A Nanobody on a Mycoplasma DNA Specificity Domain: Reading an Interface Through Its Replacements

The surface covered by this nanobody is a patchwork: a greasy stretch of loop, several basic side chains, and a smaller polar corner containing an acid and a histidine. It belongs to a type I restriction modification DNA specificity domain-containing protein from Mycoplasma, a family whose specificity domains recognize the DNA sequence on which the enzyme acts.

Target: MSDIVSIKRGEVSAKNSIKEGRYPFFTASKNSPERINKYSYDTNAILITITGHFLSFLYRGKFEASDHCFVLQVKNKNLFYFLFEQLKIKLQILHKEDSGILKTLRIQRLLNLNFPIPDDTILDKFNNICEDIQLKIENLNKRVESSENVKKHLLNKLFSQKIRVN
Starting nanobody: EVQLVESGGGLVQPGGSLRLSCAASGRTSGILRTGWFRQAPGKGRELVASIISENGATYYPDSVEGRFTISRDNAKRMVYLQMNSLRAEDTAVYYCAATARVSGLDPEDYWGQGTQVTVSS

Predicted structure:
């Protein structure tokens, strides 16, 4: 595994989360990503929570990560989606098998994972499908954010009218 | 290093309550999770509560869910276990444990000395 990815640990405390921040902030929360106004990363990455349920996230762009997350960068770009989908499955196996006193992902167990790499023809087909899906997800996320902002504005307007006296 | 010291154990009647305390000292900024374990005579240690330092998320096994509550005071570097509706089967030595990153990327496990809880009429 170490020949395929580079691994960094996040370094920003989750208390720095900002409700309407510009950038995603990956933390150990089930509701991750949170938001923040700073970023330490601008890359394609797999985010892994090391406490809780060993959740994984795929993100492209500017983001921040807490010290309860590993930030994985895949050296071979053609393996990005494949490794993400394989990691989702293998991390849940690691979680179930964790014999530590408190379930916490250890980097050596992550590095010891084995991935049977498909041939380039299969990878190319897989990557085209995954890229199309990822672009749709990213577009839908923008639309949801825009719709939530409109809803919030209308509710604030309604509340102000109901509170007013005279 | 991280040092953990438990207190608050004792003798209590069935249905009663106890509050255990765990004082953490040393390099506590690296603590990722803290938990309470118990060990009854002739049995292995079992987790009864844990808390994640980052977000305060808690976990309880079914055997204590609804009766035990883990909490913390970050300013005092304390973790607590409130035990209510105690039963005879809760009799055990209770240990505070933490998983902390002191050096390197991987965390290490730390244990307290234990405190005896006895539930008896």
């Amino acid at each position: 595994m170490s020949d395929i990815v580079s691994i960094k640990r996040g370094e920003v405390s989750a208390k720095n989360s900002i409700k309407e921040g510009r950038y995603p902030f990956f933390t150990a929360s089930k509701n991750s990503p949170e938001r923040i106004n700073k970023y330490s990363y601008d890359t394609n990455a797999i985010l892994i929570t090391i406490t809780g349920h060993f959740l994984s996230f795929l993100y492209r762009g500017k983001f921040e990560a807490s010290d309860h997350c590993f930030v994985l960068q895949v050296k071979n770009k053609n393996l990005f989606y494949f490794l993400f989908e394989q990691l989702k499955i293998k991390l849940q196996i690691l979680h179930k098998e964790d014999s530590g006193i408190l379930k916490t992902l250890r980097i050596q167990r992550l590095l010891n994972l084995n991935f049977p790499i498909p041939d380039d023809t299969i990878l190319d087909k897989f990557n085209n499908i995954c890229e199309d899906i990822q672009l749709k997800i990213e577009n839908l996320n923008k639309r949801v954010e825009s719709s939530e902002n409109v809803k919030k504005h209308l509710l604030n307007k309604l509340f102000s009218q109901k509170i007013r006296v005279n | 290093e991280v040092q953990l010291v438990e207190s608050g154990g004792g003798l209590v009647q069935p249905g009663g309550s106890l509050r255990l305390s765990c004082a953490a000292s040393g390099r506590t900024s690296g603590i990722l999770r803290t938990g309470w374990f118990r060990q009854a005579p002739g049995k292995g240690r079992e987790l009864v509560a844990s808390i994640i330092s980052e977000n305060g998320a808690t976990y309880y096994p079914d055997s204590v869910e609804g009766r035990f509550t883990i909490s913390r005071d970050n300013a005092k570097r304390m973790v607590y276990l409130q035990m209510n509706s105690l039963r005879a089967e809760d009799t055990a030595v209770y240990y505070c444990a933490a998983t902390a990153r002191v050096s390197g990327l991987d965390p290490e496990d730390y244990w307290g000395q234990g405190t005896q809880v006895t539930v008896s009429s």

Numbering runs sequentially along each chain as shown, not by an antibody scheme. On the target, I101, L102 and I107 offer hydrophobic contact, R9, K103 and R106 carry positive charge, and D67 and H68 lie in the polar corner. The nanobody meets them with its three CDRs and a few framework residues. All structures and binding outcomes here were computed, not measured in a laboratory.

1. The first candidate carried two replacements, G35R in CDR1 and A98I in CDR3. In the parent sequence, G35 only grazed target L102, while A98 lay at the edge of target I101 and L102. The candidate was predicted to bind far worse, so the parent sequence stood. No reliable arrangement of R35 or I98 emerged. Both side chains are much larger than those they replaced, and crowding near L102 is a likely reason.

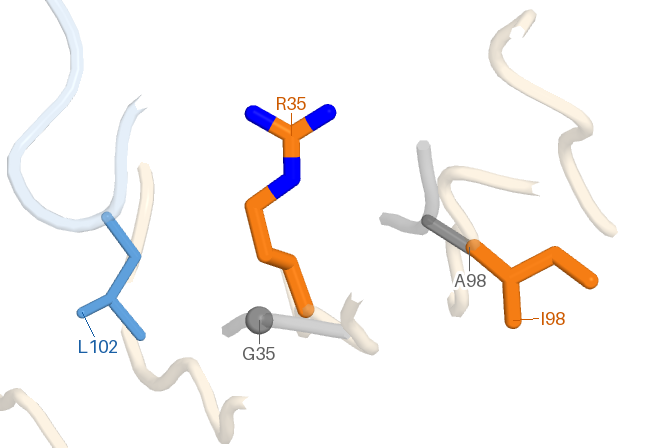
Close-up of G35R and A98I beside target L102, with the old side chains in gray, the new ones in orange and the target in blue. Only one of the repeated predictions is pictured each time, with dashes for its possible hydrogen bonds; the discussion ignores those that don't recur across predictions.

2. Next came T99L, D106S and Y110Q, all in CDR3. Binder T99 had packed against target T104; binder D106 had touched target R106 and I107 and hydrogen-bonded to the backbone of I107; Y110 had no steady target contact. Together the replacements were predicted to be severely harmful, and the parent sequence was kept. The new side chains could not be placed with confidence, and the contacts alone do not explain so large a loss.

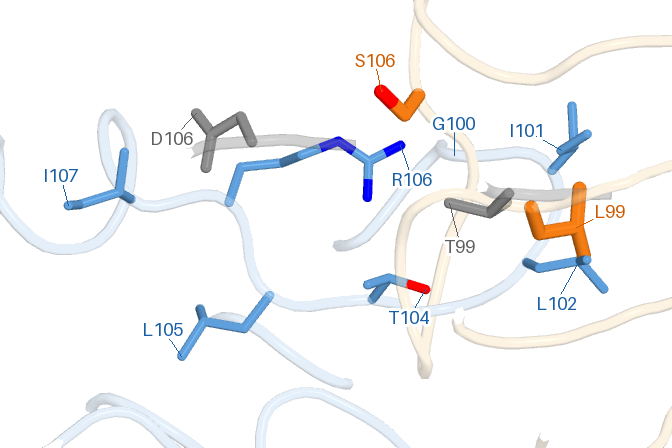
T99L and D106S laid onto the pose of the parent sequence, with target residues G100, I101, L102, T104, L105, R106 and I107.

3. This candidate paired L32V in CDR1 with L105I in CDR3. Binder L32 had packed on target H68, and binder L105 on target I107. It ranked far lower than the parent sequence, which therefore remained in place. Both replacements kept a hydrophobic side chain, yet neither had a trustworthy position in the model. Why such modest changes should cost so much is not evident from the contacts.

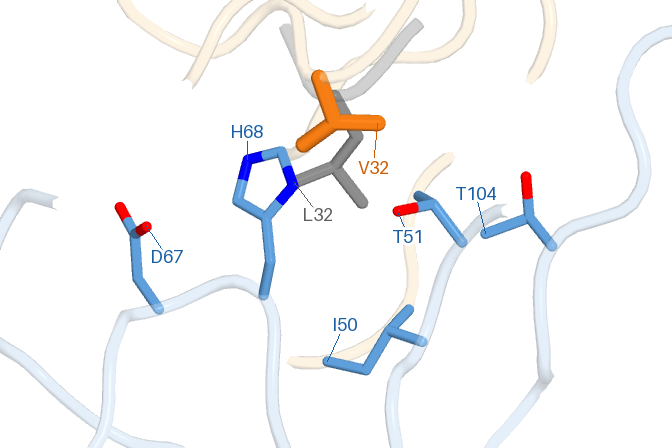
Close-up of L32V near target I50, T51, D67, H68 and T104.

4. Three replacements were combined here: L32F and R33H in CDR1, and D109V in CDR3. L32 had packed on target H68. R33 had packed on target T51 and L102 and hydrogen-bonded to the backbone of K103. D109 had touched target I101 and formed a salt bridge with R106. The set was predicted to diminish binding, and nothing was carried forward. The new contacts were too uncertain to describe, but valine has no charge with which to keep the salt bridge, a probable part of the loss.

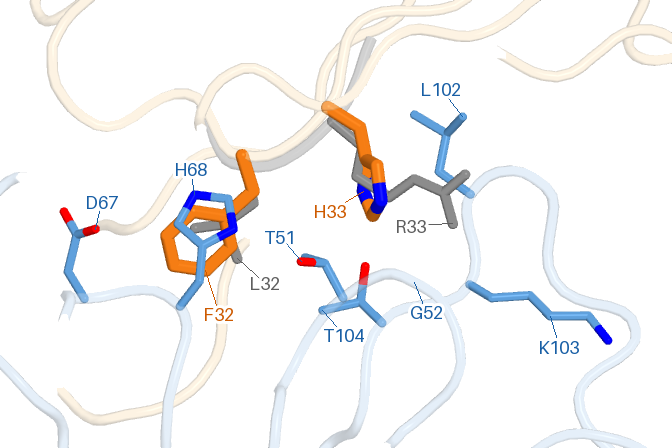
Close-up of L32F and R33H with target T51, G52, D67, H68, L102, K103 and T104.

5. The same two regions were changed again, through R33Y and D109S. The parent sequence still had R33 against target T51 and L102, bonded to the backbone of K103, and D109 paired with target R106. This candidate was predicted to bind worse, leaving the parent sequence as it was. The model settled on no dependable contacts for Y33 or S109. Serine is polar but uncharged, so losing the ion pair with R106 again seems a plausible contributor.

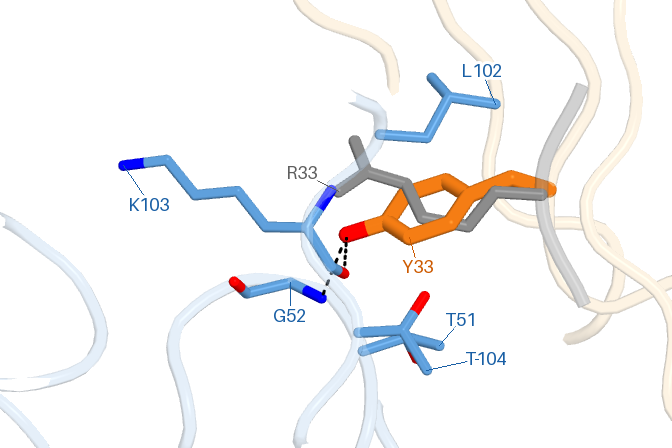
Close-up of R33Y with target T51, G52, L102, K103 and T104.

6. The candidate combined R33E in CDR1 with R101P and D106Y in CDR3. R33 had the contacts just described. R101 had packed on target R9 despite their like charges and hydrogen-bonded to the backbone of D67; binder D106 had touched target R106 and I107, with a hydrogen bond to the backbone of I107. The trio was predicted to boost binding greatly, and all three replacements entered the parent sequence. E33 packed on target L102 and hydrogen-bonded to T104, both side chain and backbone. P101 still packed on R9, and Y106 on I107. Elsewhere, F37 and R45 gained contacts with G100, and the backbone of G104 bonded to R9, while S53 lost its bond to H68 and D109 its packing on I101. Relief of the repulsion between R101 and R9 may have helped, though the three effects cannot be separated.

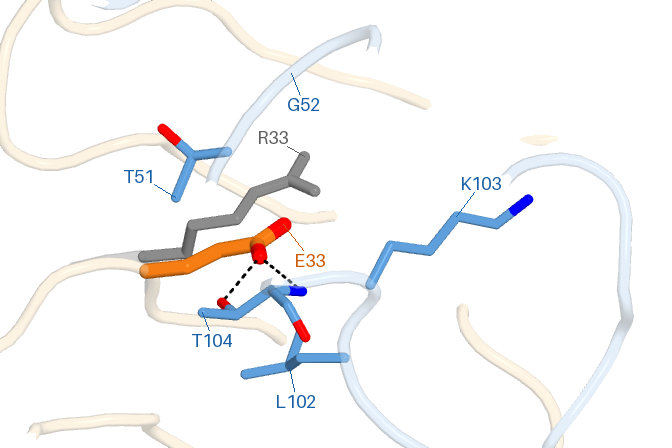
Close-up of R33E with target T51, G52, L102, K103 and T104.

7. On this new parent sequence, G35V, P101I and G104V were introduced together. G35 still just brushed target L102, P101 packed on target R9, and the backbone of G104 hydrogen-bonded to R9. The candidate ranked far lower, and the parent sequence was retained. None of the three new residues had a well-defined pose. Valine adds bulk at two positions where glycine had no side chain, which may have disturbed the close fit.

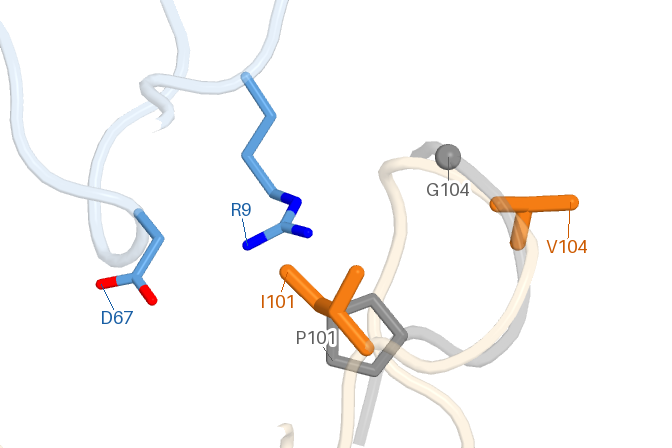
P101I and G104V laid onto the pose of the parent sequence, with target R9 and D67.

8. Two CDR3 replacements followed, A97Y and Y106K. A97 had lain at the margin of target L102, and Y106 had packed on target I107. Their combination was predicted to be strongly harmful and was not carried forward. The model gave no firm placement for either residue. Lysine exchanges an aromatic ring for a flexible charged chain beside hydrophobic I107, a likely mismatch, but A97Y could equally have contributed.

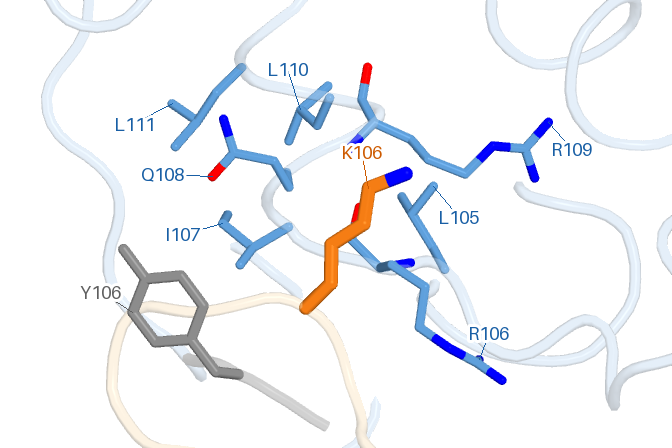
Y106K laid onto the pose of the parent sequence, with target L105, R106, I107, Q108, R109, L110 and L111.

9. T99H and D109Q were tested next. In the parent sequence, T99 packed on target L102 and T104 and hydrogen-bonded to T104, while D109 held a salt bridge with target R106. The pair was predicted to bind far worse, so the parent sequence did not change. Here the contacts could be read: H99 kept the bond to T104 and touched R106, but lost L102. Q109 packed on I101 and L102 and hydrogen-bonded to R106 and the backbone of L102. R45 lost its bond to G100, and binder L105 its packing on I107. Neutral glutamine's loss of the ion pair may explain part of the drop, despite its new hydrogen bonds.

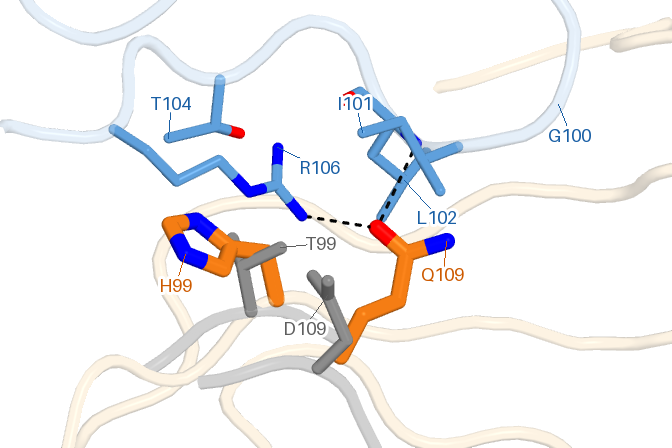
Close-up of T99H and D109Q with target G100, I101, L102, T104 and R106.

10. This candidate held G35W, T99W and G104E. G35 sat at the fringe of target L102, T99 packed on target L102 and T104 with a hydrogen bond to T104, and the backbone of G104 bonded to target R9. It was predicted to diminish binding severely, and the parent sequence carried on unchanged. The modelled interface was not dependable enough to assign new contacts. Two tryptophans in place of small residues probably demanded more room than the surface allowed.

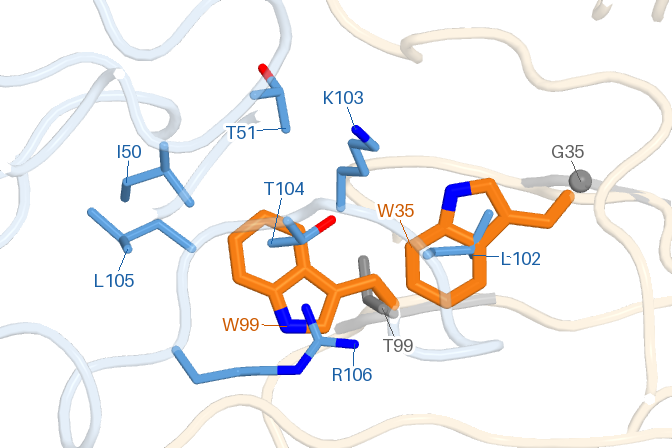
G35W and T99W laid onto the pose of the parent sequence, with target I50, T51, L102, K103, T104, L105 and R106.

11. T99V and P107D, both in CDR3, were combined. T99 had the contacts with target L102 and T104 noted above, and binder P107 packed on target T104 and R106. The candidate was predicted to bind better, and both replacements joined the parent sequence. V99 gave up the hydrogen bond but packed on L102, T104 and R106, while D107 formed a salt bridge with R9. L32 now packed on D67, E33 also bonded to the backbone of K103, and A97 packed on L102. The new acid facing basic R9 is a plausible source of the gain, though V99 may share it.

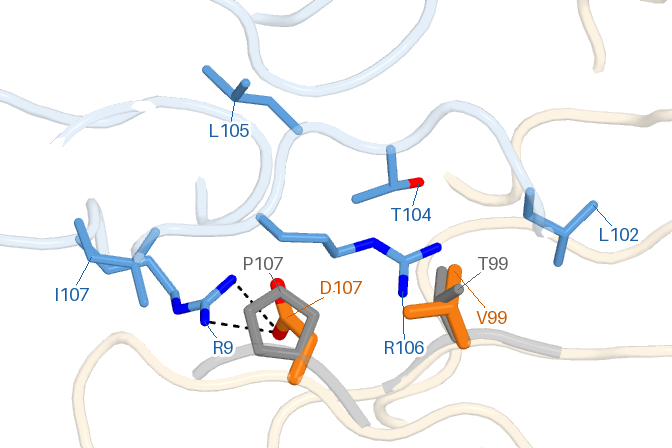
Close-up of T99V and P107D with target R9, L102, T104, L105, R106 and I107.

12. The replacements here were E33Y, T34S and A98L. E33 packed on target L102 and hydrogen-bonded to T104 and to the backbones of K103 and T104; T34 and A98 merely skirted L102. The candidate ranked lower than the parent sequence, which was kept. Y33 packed on T51, L102, K103 and T104 but made none of the glutamate's hydrogen bonds. S34 and L98 remained at the edge of L102. Contacts from L32 to D67, R45 to G100 and A97 to L102 disappeared. Wider packing by tyrosine apparently did not make up for the lost polar contacts.

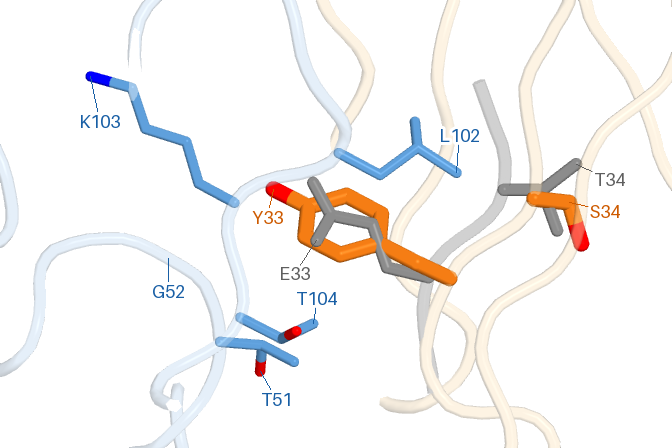
Close-up of E33Y and T34S with target T51, G52, L102, K103 and T104.

13. G35R returned, this time with G104T. G35 still made only marginal contact with target L102, and the backbone of G104 hydrogen-bonded to target R9. The pair was predicted to be highly harmful, and neither replacement was adopted. No convincing pose was found for R35 or T104. Both add a side chain where there had been none, so crowding is again the simplest inference.

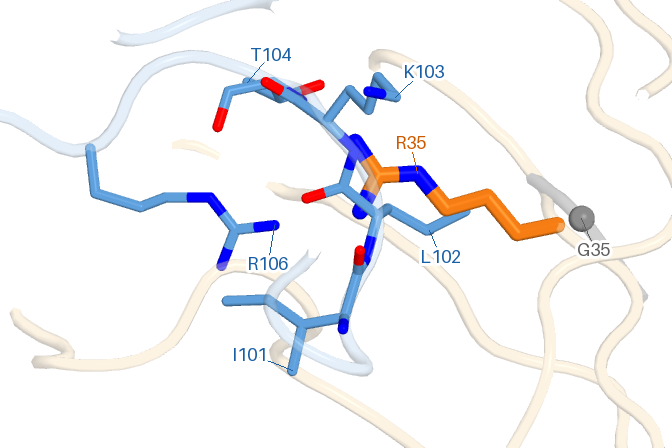
G35R laid onto the pose of the parent sequence, with target I101, L102, K103, T104 and R106.

14. E54L in CDR2 was joined to A97W in CDR3. E54 packed on target A14, T27 and H68 and hydrogen-bonded to S66 and the backbone of A28, although it lay near like-charged D67. A97 packed on target L102. Binding was predicted to be far worse, and the parent sequence was preserved. The model could not settle the contacts of L54 or W97. Leucine cannot replace glutamate's hydrogen bonds, a likely cost, but the bulk of W97 may also have mattered.

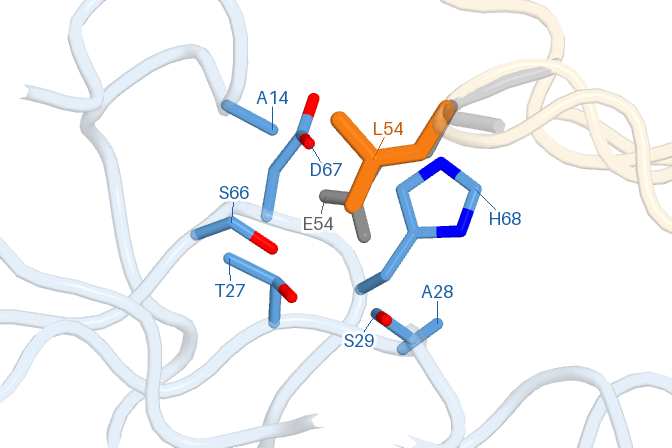
E54L laid onto the pose of the parent sequence, with target A14, T27, A28, S29, S66, D67 and H68.

15. The last candidate brought together N55R, L105F and D109R. N55 skimmed target A28 and S29. Binder L105 packed on target I7, K8, R9, F70 and I107, its backbone bonded to R9, and D109 formed the salt bridge with target R106. The candidate was predicted to bind far worse, and the parent sequence stood. R55 gained a salt bridge with target E34 and contacts with A14. F105 kept I7, F70, I107 and the backbone bond, but lost its packing on K8 and R9. R109 bonded to the backbone of T104 while lying against like-charged R106. That exchange of attraction for repulsion probably hurt, although the other replacements cannot be excluded.

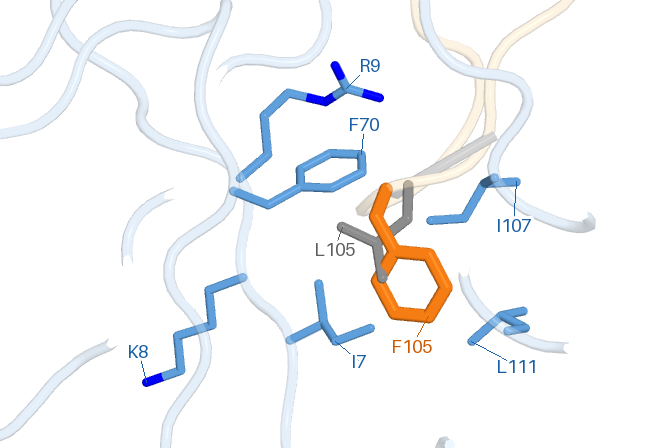
Close-up of L105F with target I7, K8, R9, F70, I107 and L111.

The best design overall was therefore the parent sequence formed in the eleventh trial, with R33E, T99V, R101P, D106Y and P107D. It was predicted to bind far better than the starting nanobody.

Final nanobody: EVQLVESGGGLVQPGGSLRLSCAASGRTSGILETGWFRQAPGKGRELVASIISENGATYYPDSVEGRFTISRDNAKRMVYLQMNSLRAEDTAVYYCAAVAPVSGLYDEDYWGQGTQVTVSS

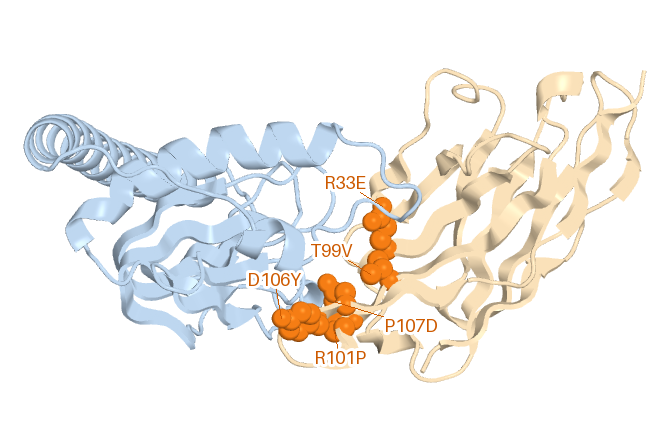
The whole final complex, with the target in pale blue, the binder in pale orange and the side chains that differ from the start as orange spheres.

What this target wants, according to the predictions, is acid where its basic residues are exposed and compact, well-fitted side chains around its greasy loop. At binder position 109, aspartate paired with target R106; valine, serine, glutamine and arginine all appeared in candidates that ranked lower. D107 offered a similar match to target R9. At position 33, glutamate was favored for its bonds around K103 and T104, whereas histidine and tyrosine came with losses. E54 served the polar corner, and its one replacement, leucine, accompanied a large loss.

Around target L102, the predictions favored valine at position 99 and the original small residues at 35, 97 and 98. L32 and L105 seemed best left as leucine, since even close relatives appeared in weaker candidates. Y106 suited target I107, and P101 kept contact with R9 without adding like charge. F37, I52 and W111, never varied, supplied further packing. The predictions advise against bulk at G35 or G104 and against positive charge facing R9 or R106. Because every candidate combined replacements, these are preferences for each position, not isolated effects.